User: The target is 2EXR domain-containing protein, from Eurotiomycetidae; the sequence may be one domain of it.
Target sequence: MAVFHLFPYLPFELRARIWELTVEPRTVEVVHYKNVNTHLLHVVSPTPVPPILQACHEVRTQKALYQKAFTLGSEPRYVWVNFEIDMISIGDTVIDLFKPEQQLIRRLTIEEEYSDYFFYSKSRDLYDFCNVEEIHVICRGGLQDWKVDWENIYWPCPKTNLKLIDKETGQGFTGEELDSMWKWPDEESTSE
Starting nanobody, the first baseline: QVQLQESGGGLVQAGGSLRLSCAASGRTSSLYRMGWFRQAPGKEREFVATVRWSTGRIVYADFVKGRFTLSRDNAKNMVYLQMNSLKPEDTAVYYCGADTAPKRPPPIDNIDYWGQGTQVTVSS

In silico complex, binder last:
């Protein structure tokens, strides 16, 4: 790849525009790091830092592009995040363990197996994600048990922005798409 | 309509055991799901365990960690919760809940039937 040797000599307005055009959405995975007594030490991310943050002081000081977040724990560290565009993946971690950042997250991925426990208890932790615009659920154990029940769960975003993704196949569907693909097992006598 | 009656609560020391029972009566022919929920002072009611009547599938909350065992007697329309290795944080009113529709679970506020609750107190 050719190196753009004239970049430092461009006016600030052009450099800022170039930075804005090079920012791309990432999925940022975040994980709690705890000691042997289950005390939270800090949050880590195995997701690579965007190369532009490593190469350019100017980008690191422009909070409009990336900010330091997830500074939880007794020995806090940080993760670089653009909350406007990045998808935050908390995996199968307990949903309520990210309370400081809950208000900042706009795109959320969780990993779950559908169950009465998720329906009645864990899904309530989504209530605090007040700015989420899009949610992906990585579904362990397949999609069948999510049919119809997805509609009765509180989602922090419009239901059209929910995607249910089979962990094994990687295929993703909206709740309505999922319901249209199979009959509900107990609904064969329903006449409408 | 279905009526639920809990029994078996009480005071026990940490590390002890209790067995809760819930009997369903009335129009029980359409029981779909039955189980246990609990509410500690100052907290919202939370899921503990349920069984699906037709399949026998049992689901537990994560905090149970093998300490509690749900079982059922279909002939008597009863559900039992064996609670072992009890901790002070298990102190709560334990409610039996049931659904009679074979469709899907309602939100916790709209579960079809509740028992009166039975107090479990675990002293340290």
């Amino acid at each position: 790849m050719a190196v753009f040797h004239l970049f430092p000599y461009l006016p600030f307005e052009l450099r800022a525009r170039i930075w804005e055009l090079t920012v791309e959405p990432r999925t940022v995975e975040v994980v709690h790091y705890k000691n042997v007594n289950t005390h939270l030490l800090h949050v880590v991310s195995p997701t690579p830092v965007p190369p532009i943050l490593q190469a350019c002081h100017e980008v690191r000081t422009q909070k409009a592009l990336y900010q330091k977040a997830f500074t939880l724990g007794s020995e806090p560290r940080y993760v670089w995040v653009n909350f406007e565009i990045d998808m935050i993946s908390i995996g199968d971690t307990v949903i309520d363990l990210f309370k400081p950042e809950q208000q900042l997250i706009r795109r959320l991925t969780i990993e779950e197996e559908y169950s009465d426990y998720f329906f009645y208890s864990k899904s309530r932790d989504l209530y605090d994600f007040c700015n989420v615009e899009e949610i992906h659920v990585i579904c362990r154990g397949g999609l069948q048990d999510w049919k119809v029940d997805w509609e009765n769960i509180y989602w922090p975003c419009p239901k059209t922005n929910l995607k249910l993704i089979d962990k094994e196949t990687g295929q993703g569907f909206t709740g309505e798409e999922l319901d249209s693909m199979w009959k509900w097992p107990d609904e064969e006598s329903t006449s409408e | 309509q279905v009526q639920l009656q809990e029994s078996g609560g009480g005071l026990v020391q940490a590390g002890g055991s209790l067995r809760l029972s819930c009997a369903a009566s009335g129009r029980t022919s359409s029981l779909y799901r039955m189980g246990w929920f609990r509410q500690a002072p100052g907290k919202e009611r939370e899921f503990v365990a349920t069984v699906r009547w037709s399949t026998g599938r049992i689901v537990y909350a994560d905090f149970v960690k093998g300490r509690f065992t749900l079982s059922r007697d279909n002939a008597k329309n009863m559900v039992y919760l064996q609670m072992n290795s009890l901790k002070p944080e298990d102190t709560a009113v334990y409610y039996c809940g049931a659904d009679t529709a074979p469709k899907r679970p309602p939100p916790i506020d709209n579960i079809d039937y509740w028992g009166q609750g039975t107090q479990v107190t675990v002293s340290s």
Structures and binding changes alike come from a computational model that scores predicted interfaces; nothing here is measured. Counting residues sequentially along each chain, trial 1 makes Y32F/R33Y/R57E. What happens?

Model: The triple mutant is predicted to bind worse, so the baseline stays as it is. In the baseline, Arg33 in CDR1 forms a salt bridge with the target's Asp116 and a hydrogen bond to its Tyr120, while Arg57 in CDR2 pairs with the target's Asp145. Tyr32 has no lasting contact. The model finds no reliable pose for the variant. A likely reason is charge: Tyr33 cannot pair with Asp116, and Glu57 would repel Asp145. The trial can't say which mutation matters most.

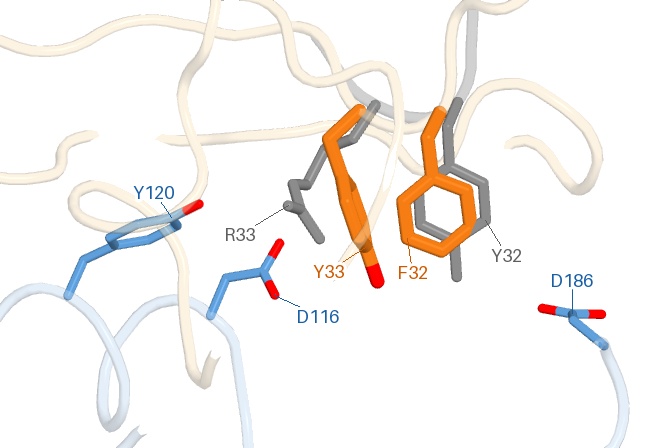
Y32F and R33Y near the target's Asp116 and Tyr120, with the old side chains gray, the new ones orange and the target's residues blue, laid onto the earlier design's pose. These views use one predicted model apiece and draw its polar contacts as dashes; the text follows the consensus of the predictions, so the two can differ.

User: Trial 2 makes Y32W/R33L/P107M. Position 107 is in CDR3. How does it do?

Model: It is a poorer predicted binder, and none of the three mutations is kept. Tyr32 and Pro107 start without steady target contacts, so the clearest thing at stake is Arg33, with its salt bridge to Asp116 and hydrogen bond to Tyr120. Leucine is uncharged and nonpolar, so it can make neither, which probably contributes. The variant's own contacts can't be read, because its predicted placement is unreliable.

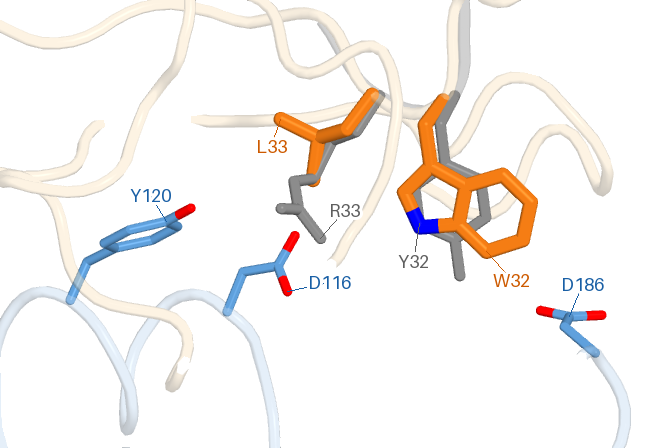
Y32W and R33L near the target's Asp116 and Tyr120, laid onto the earlier design's pose.

User: Trial 3 moves to CDR2 and CDR3 with T50Y/P105Q. What is the effect?

Model: Predicted affinity decreases, and the baseline is unchanged. Thr50 hydrogen-bonds to the target's Asp116, and Pro105 only grazes its Asn152. Tyrosine is much larger than threonine, so crowding at position 50 is a plausible cause. That is only an inference, since the model gives no dependable pose and the two mutations arrive together.

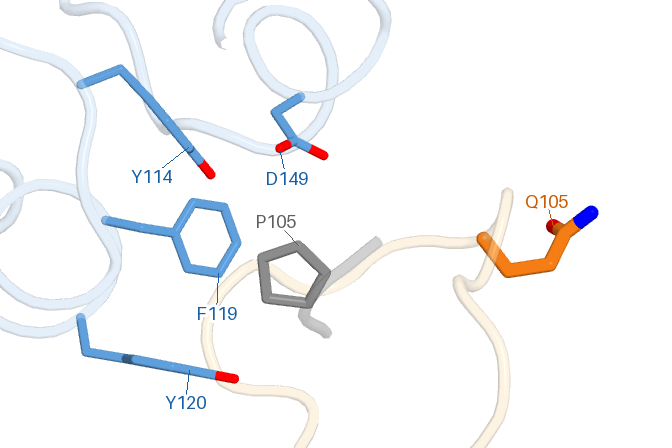
P105Q near the target's Phe119, Tyr120 and Asp149, laid onto the earlier design's pose.

User: Trial 4 tests Y32F/P105G/P107T. Does the interface gain or lose?

Model: It loses: the variant is predicted to bind worse than the baseline, which carries on unaltered. This is hard to explain from contacts. Tyr32 and Pro107 have no steady partner on the target, and Pro105 has just a light touch on Asn152. Replacing proline with glycine may make CDR3 more flexible, which could cost binding, but the model offers no trustworthy pose to check that against.

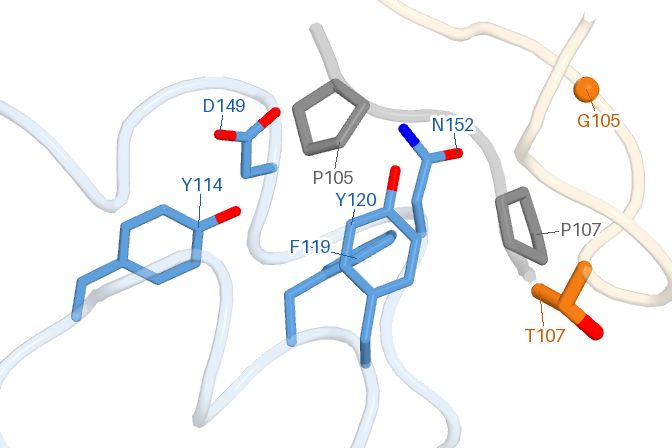
P105G and P107T near the target's Phe119, Tyr120 and Asn152, laid onto the earlier design's pose.

User: Trial 5 returns to the positions of trial 3, with T50N/P105E. What now?

Model: This pair is expected to hurt binding too, and it is not carried forward. Asparagine is polar and could in principle still hydrogen-bond to Asp116 as Thr50 does, so losing that ability is not an obvious explanation. Glu105 brings a negative charge to a region where the target already shows acidic residues such as Asp149, and repulsion may play a part. The pose is too uncertain to confirm it.

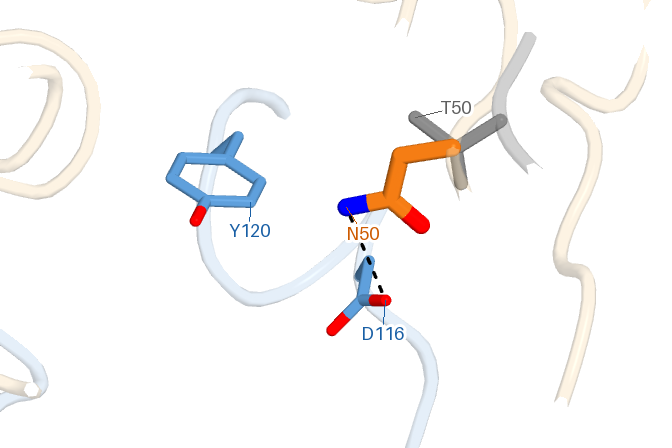
T50N near the target's Asp116 and Tyr120.

User: Trial 6 is a single mutation in CDR2, V59A. How does it compare?

Model: It is predicted to bind better, and Ala59 joins the baseline. Val59 sits against the target's Ser115; Ala59 rests against Asp116 instead. Nearby, Arg57 now also lies against Asp145, the residue it pairs with. The smaller side chain may simply fit this spot better. As the only change, V59A can be credited with the predicted gain.

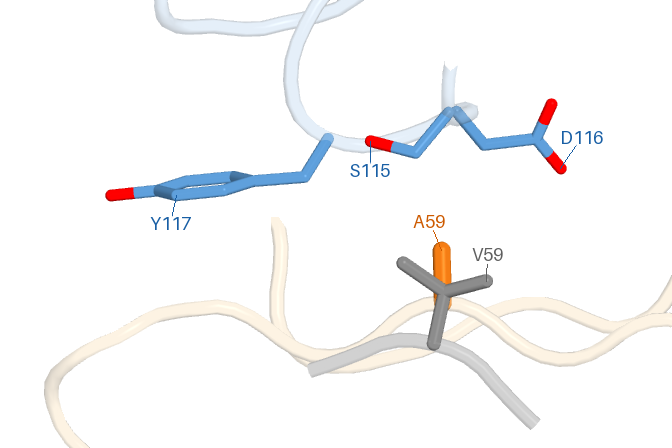
V59A near the target's Ser115, Asp116 and Tyr117.

User: From that new baseline, trial 7 makes Y32H/R33H/R104H, the last in CDR3. What is the outcome?

Model: Predicted affinity falls sharply, and the baseline holds. There, Tyr32 hydrogen-bonds to the target's Asp149, and Arg33 forms salt bridges with both Asp116 and Asp149 while lying against Phe119 and Tyr120. Arg104 has no favorable partner and sits near the target's Lys159, a like charge. Histidine is mostly uncharged at neutral pH, so weaker pairing with the aspartates is a reasonable suspect. No confident arrangement emerges, and the three effects can't be separated.

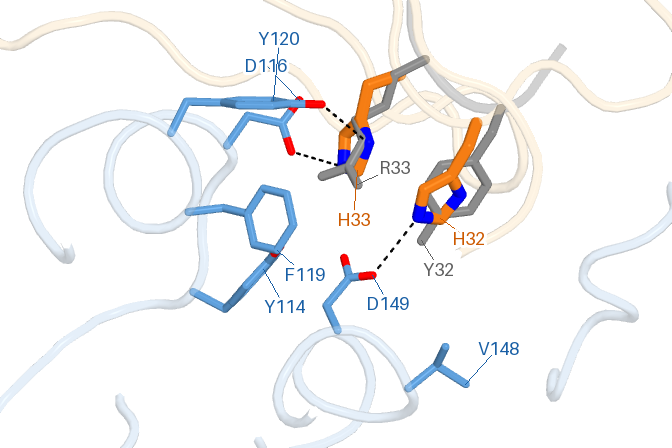
Y32H and R33H near the target's Asp116, Phe119, Tyr120 and Asp149.

User: Trial 8 changes CDR3 alone, with P105R/P107R/N110D. Better or worse?

Model: Better, by the model's prediction, and all three mutations enter the baseline. The contacts explain it only in part. Pro105 had lain against Asn152, Ile153 and Tyr154, whereas Arg105 lightly touches Phe119 and Asn152. Arg107 brushes Tyr120, and Asp110, like Asn110, has no steady contact. Elsewhere, Arg52 now lies against Asp116 and Pro106 against Phe119, but Arg33 loses its salt bridge with Asp149. Two added positive charges may suit a target surface rich in aspartate.

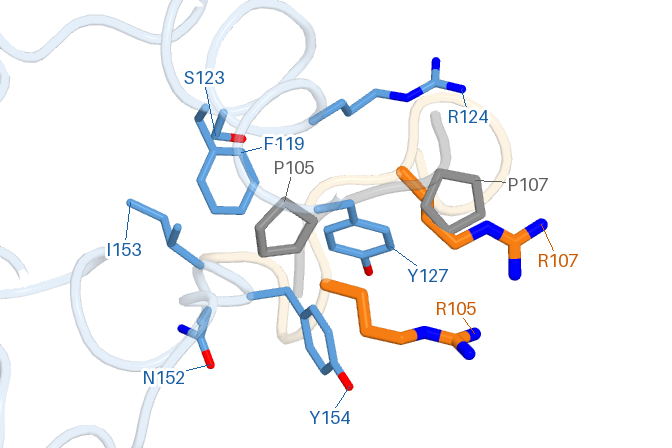
P105R and P107R near the target's Phe119, Asn152, Ile153 and Tyr154.

User: Trial 9 combines R33N/A59K/R105E. What does the model say?

Model: It is a much poorer predicted binder, so nothing changes in the baseline. Arg33 still has its salt bridge with Asp116 and its contacts with Tyr120, and Ala59 lies against Asp116. Asn33 gives up the positive charge, and Glu105 reverses one, which probably weakens attraction to the acidic surface. Lys59 adds a charge but is far bulkier than alanine. With no dependable pose, the blame can't be divided.

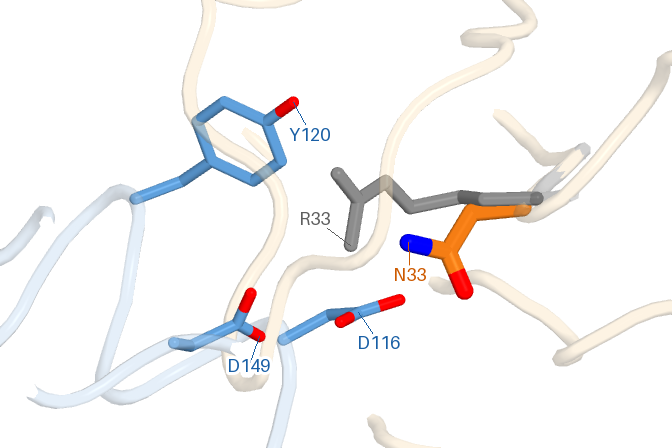
R33N near the target's Asp116, Tyr120 and Asp149, laid onto the earlier design's pose.

User: Trial 10 isolates position 105 with R105F. Does it matter?

Model: Hardly: predicted affinity is about the same, and Arg105 stays in the baseline. Arginine's light touches on Phe119 and Asn152 give way to Phe105 lying against the target's Tyr154. An aromatic contact seems to make up for the lost charge, so this position appears to accept either kind of side chain.

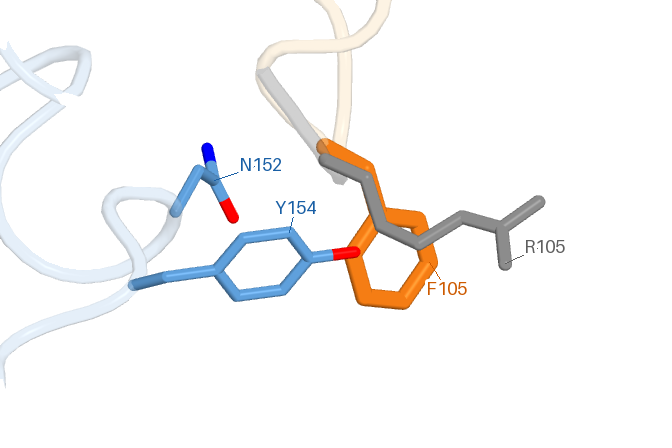
R105F near the target's Asn152 and Tyr154.

User: Trial 11 makes A59V/R107P/I108L, restoring the original residues at 59 and 107. What follows?

Model: Predicted affinity drops by a large margin, and the baseline keeps Ala59, Arg107 and Ile108. Ala59 lies against Asp116, Arg107 lightly touches Tyr120, and Ile108 packs against Tyr120. Valine's extra bulk at 59 may contribute, in keeping with trial 6. Leucine is as greasy as isoleucine but differently shaped. The pose is unreliable, so the contacts don't show why the loss is so large.

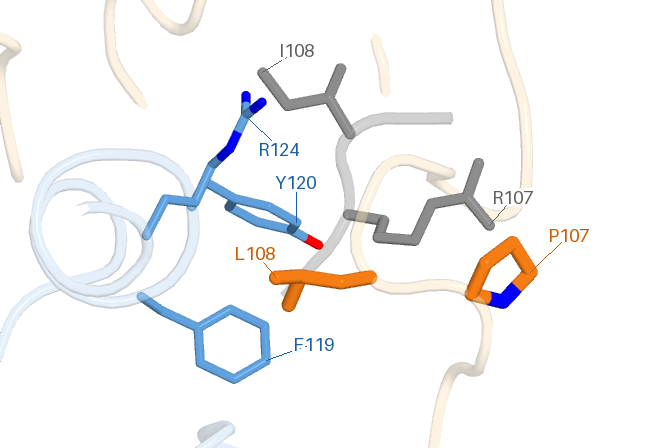
R107P and I108L near the target's Phe119, Tyr120 and Arg124, laid onto the earlier design's pose.

User: Trial 12 is P102S by itself, in CDR3. What does it do?

Model: Very little; it is predicted to bind about as well as the baseline, and Pro102 remains. Pro102 lies against the target's Val148, while Ser102 makes only faint contact with Val148, Asp149 and Asn152. Arg104 gains contact with Phe119 as Lys103 loses it, and Arg33 gives up its hydrogen bond to Tyr120. These gains and losses may roughly cancel.

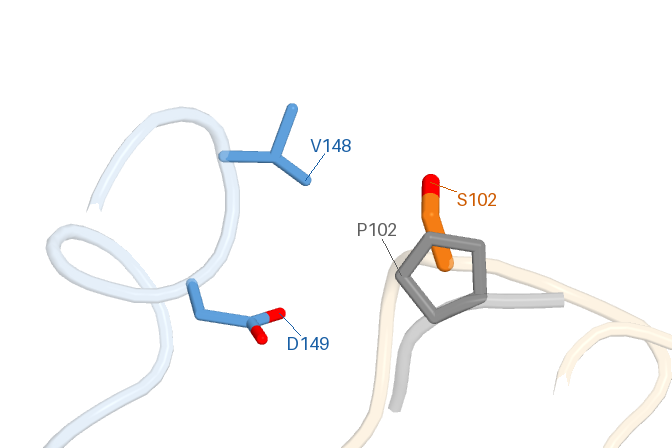
P102S near the target's Val148 and Asp149.

User: Trial 13 tests one CDR2 residue, R52L. How much does it count?

Model: A great deal: the mutation is expected to hurt binding badly, and Arg52 stays. In the baseline it forms salt bridges with both Asp116 and Asp149. Leu52 has no charge and finds no steady contact. The nanobody shifts on the target, and Arg104 picks up salt bridges with Glu151 and Asp179, yet these don't compensate. Losing the charge at 52 is the likely cause, and here no other mutation confuses the picture.

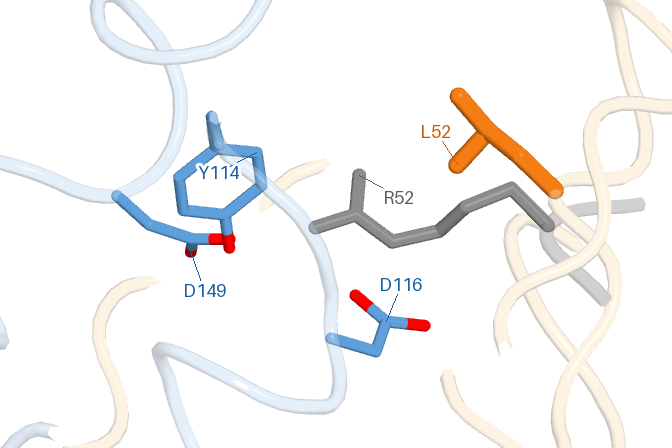
R52L near the target's Tyr114, Asp116 and Asp149.

User: Trial 14 pairs R33W/R105S. Which way does it go?

Model: It goes down; the pair is predicted to bind worse, and the baseline is retained. Trp33 keeps a hydrogen bond and packing with Tyr120 but loses Arg33's salt bridge with Asp116. Ser105 gains a hydrogen bond to Tyr154, and Arg52 no longer lies against Asp116. The new contacts seem not to repay the lost charge pairing, though the two mutations aren't separated.

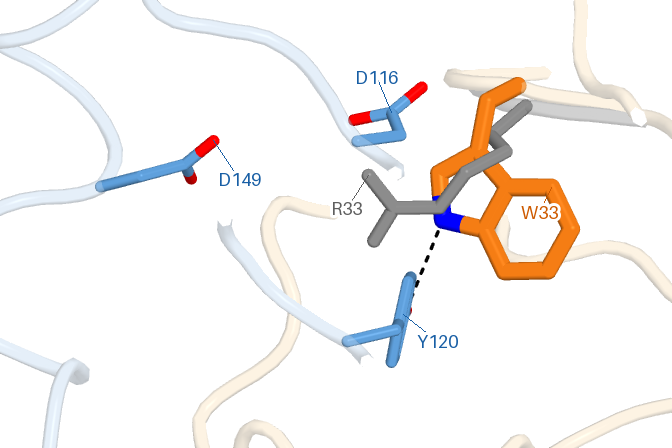
R33W near the target's Asp116, Tyr120 and Asp149.

User: Trial 15 makes R52F/A59Y/R104T. And this one?

Model: It is predicted to bind far worse, and all three baseline residues remain. Phe52 can't form Arg52's salt bridges with Asp116 and Asp149, which fits the result of R52L alone. Tyr59 puts a large ring where the small Ala59 lies against Asp116, and Thr104 replaces an arginine that barely reaches Asn152. The shares of blame stay unknown, as the model has no confident pose.

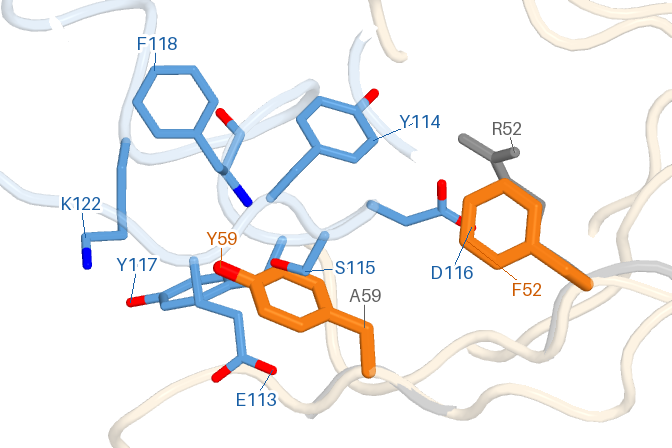
R52F and A59Y near the target's Tyr114, Ser115, Asp116 and Tyr117, laid onto the earlier design's pose.

User: Trial 16 joins R33V/P102S. What is the result?

Model: The double mutant is predicted to bind better, and both mutations enter the baseline. Val33 keeps packing against Tyr120 but gives up the salt bridge with Asp116. Arg104 now forms one there, along with a hydrogen bond to Tyr120 and contact with Phe119. The backbone of Ser102 hydrogen-bonds to Asn152, while Thr50 loses its hydrogen bond to Asp116. Arg104 probably takes over the charge pairing that Arg33 supplied. P102S alone changed little, but R33V was never tried alone, so the gain may depend on the pair.

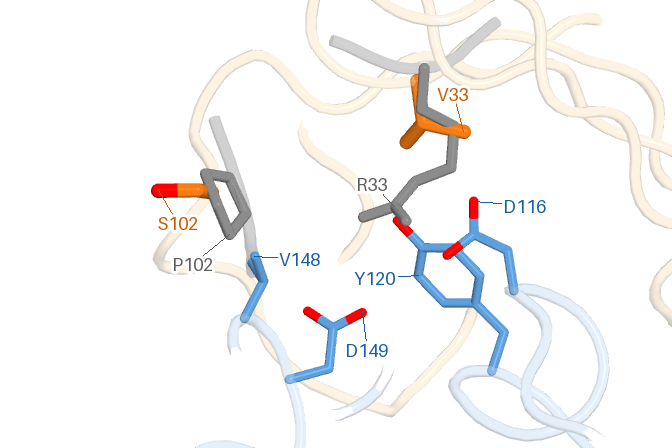
R33V and P102S near the target's Asp116, Tyr120, Val148 and Asp149.

User: Which design is the overall best, and what does this target want from a binder?

Model: The best is the baseline after trial 16, carrying R33V, V59A, P102S, P105R, P107R and N110D. It is predicted to bind far better than the start.
Final sequence: QVQLQESGGGLVQAGGSLRLSCAASGRTSSLYVMGWFRQAPGKEREFVATVRWSTGRIAYADFVKGRFTLSRDNAKNMVYLQMNSLKPEDTAVYYCGADTASKRRPRIDDIDYWGQGTQVTVSS

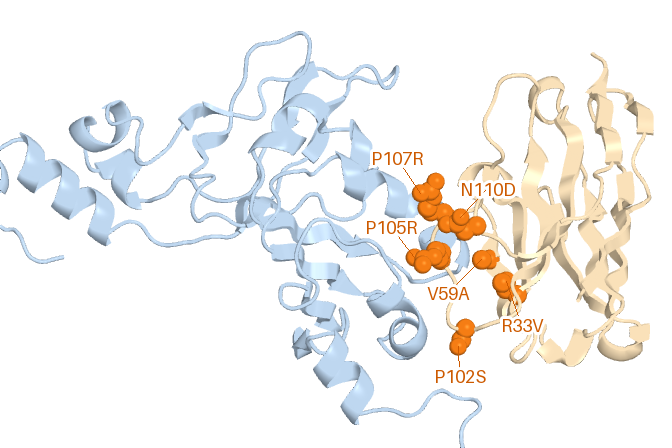
The whole final complex, target pale blue and nanobody pale orange, with the side chains that differ from the start as orange spheres.

The predictions favor positive charge facing the target's aspartates. Arg52 is the clearest case: it pairs with Asp116 and Asp149, and losing it alone is costly. Arg57 pairs with Asp145, and Arg104 with Asp116 and Asp149; both are worth keeping, though they were changed only alongside other residues.

Position 59 favors a small side chain. Alanine beats valine in a direct comparison, and the larger residues tried there came in combinations that did much worse.

Position 33 depends on its surroundings. Valine works in the final design, where Arg104 covers Asp116, but every other replacement for Arg33 came in a losing combination. Position 105 takes arginine or phenylalanine about equally well; glutamate appeared there only in losing combinations, so added negative charge is best avoided.

Greasy and aromatic contacts complete the interface: Phe47 against Asp116, Tyr117 and Tyr120, Ile111 against Tyr120, and Pro106 against Phe119, Asn152, Ile153 and Tyr154. None of these three was varied, so keeping them is a sensible default rather than a tested rule.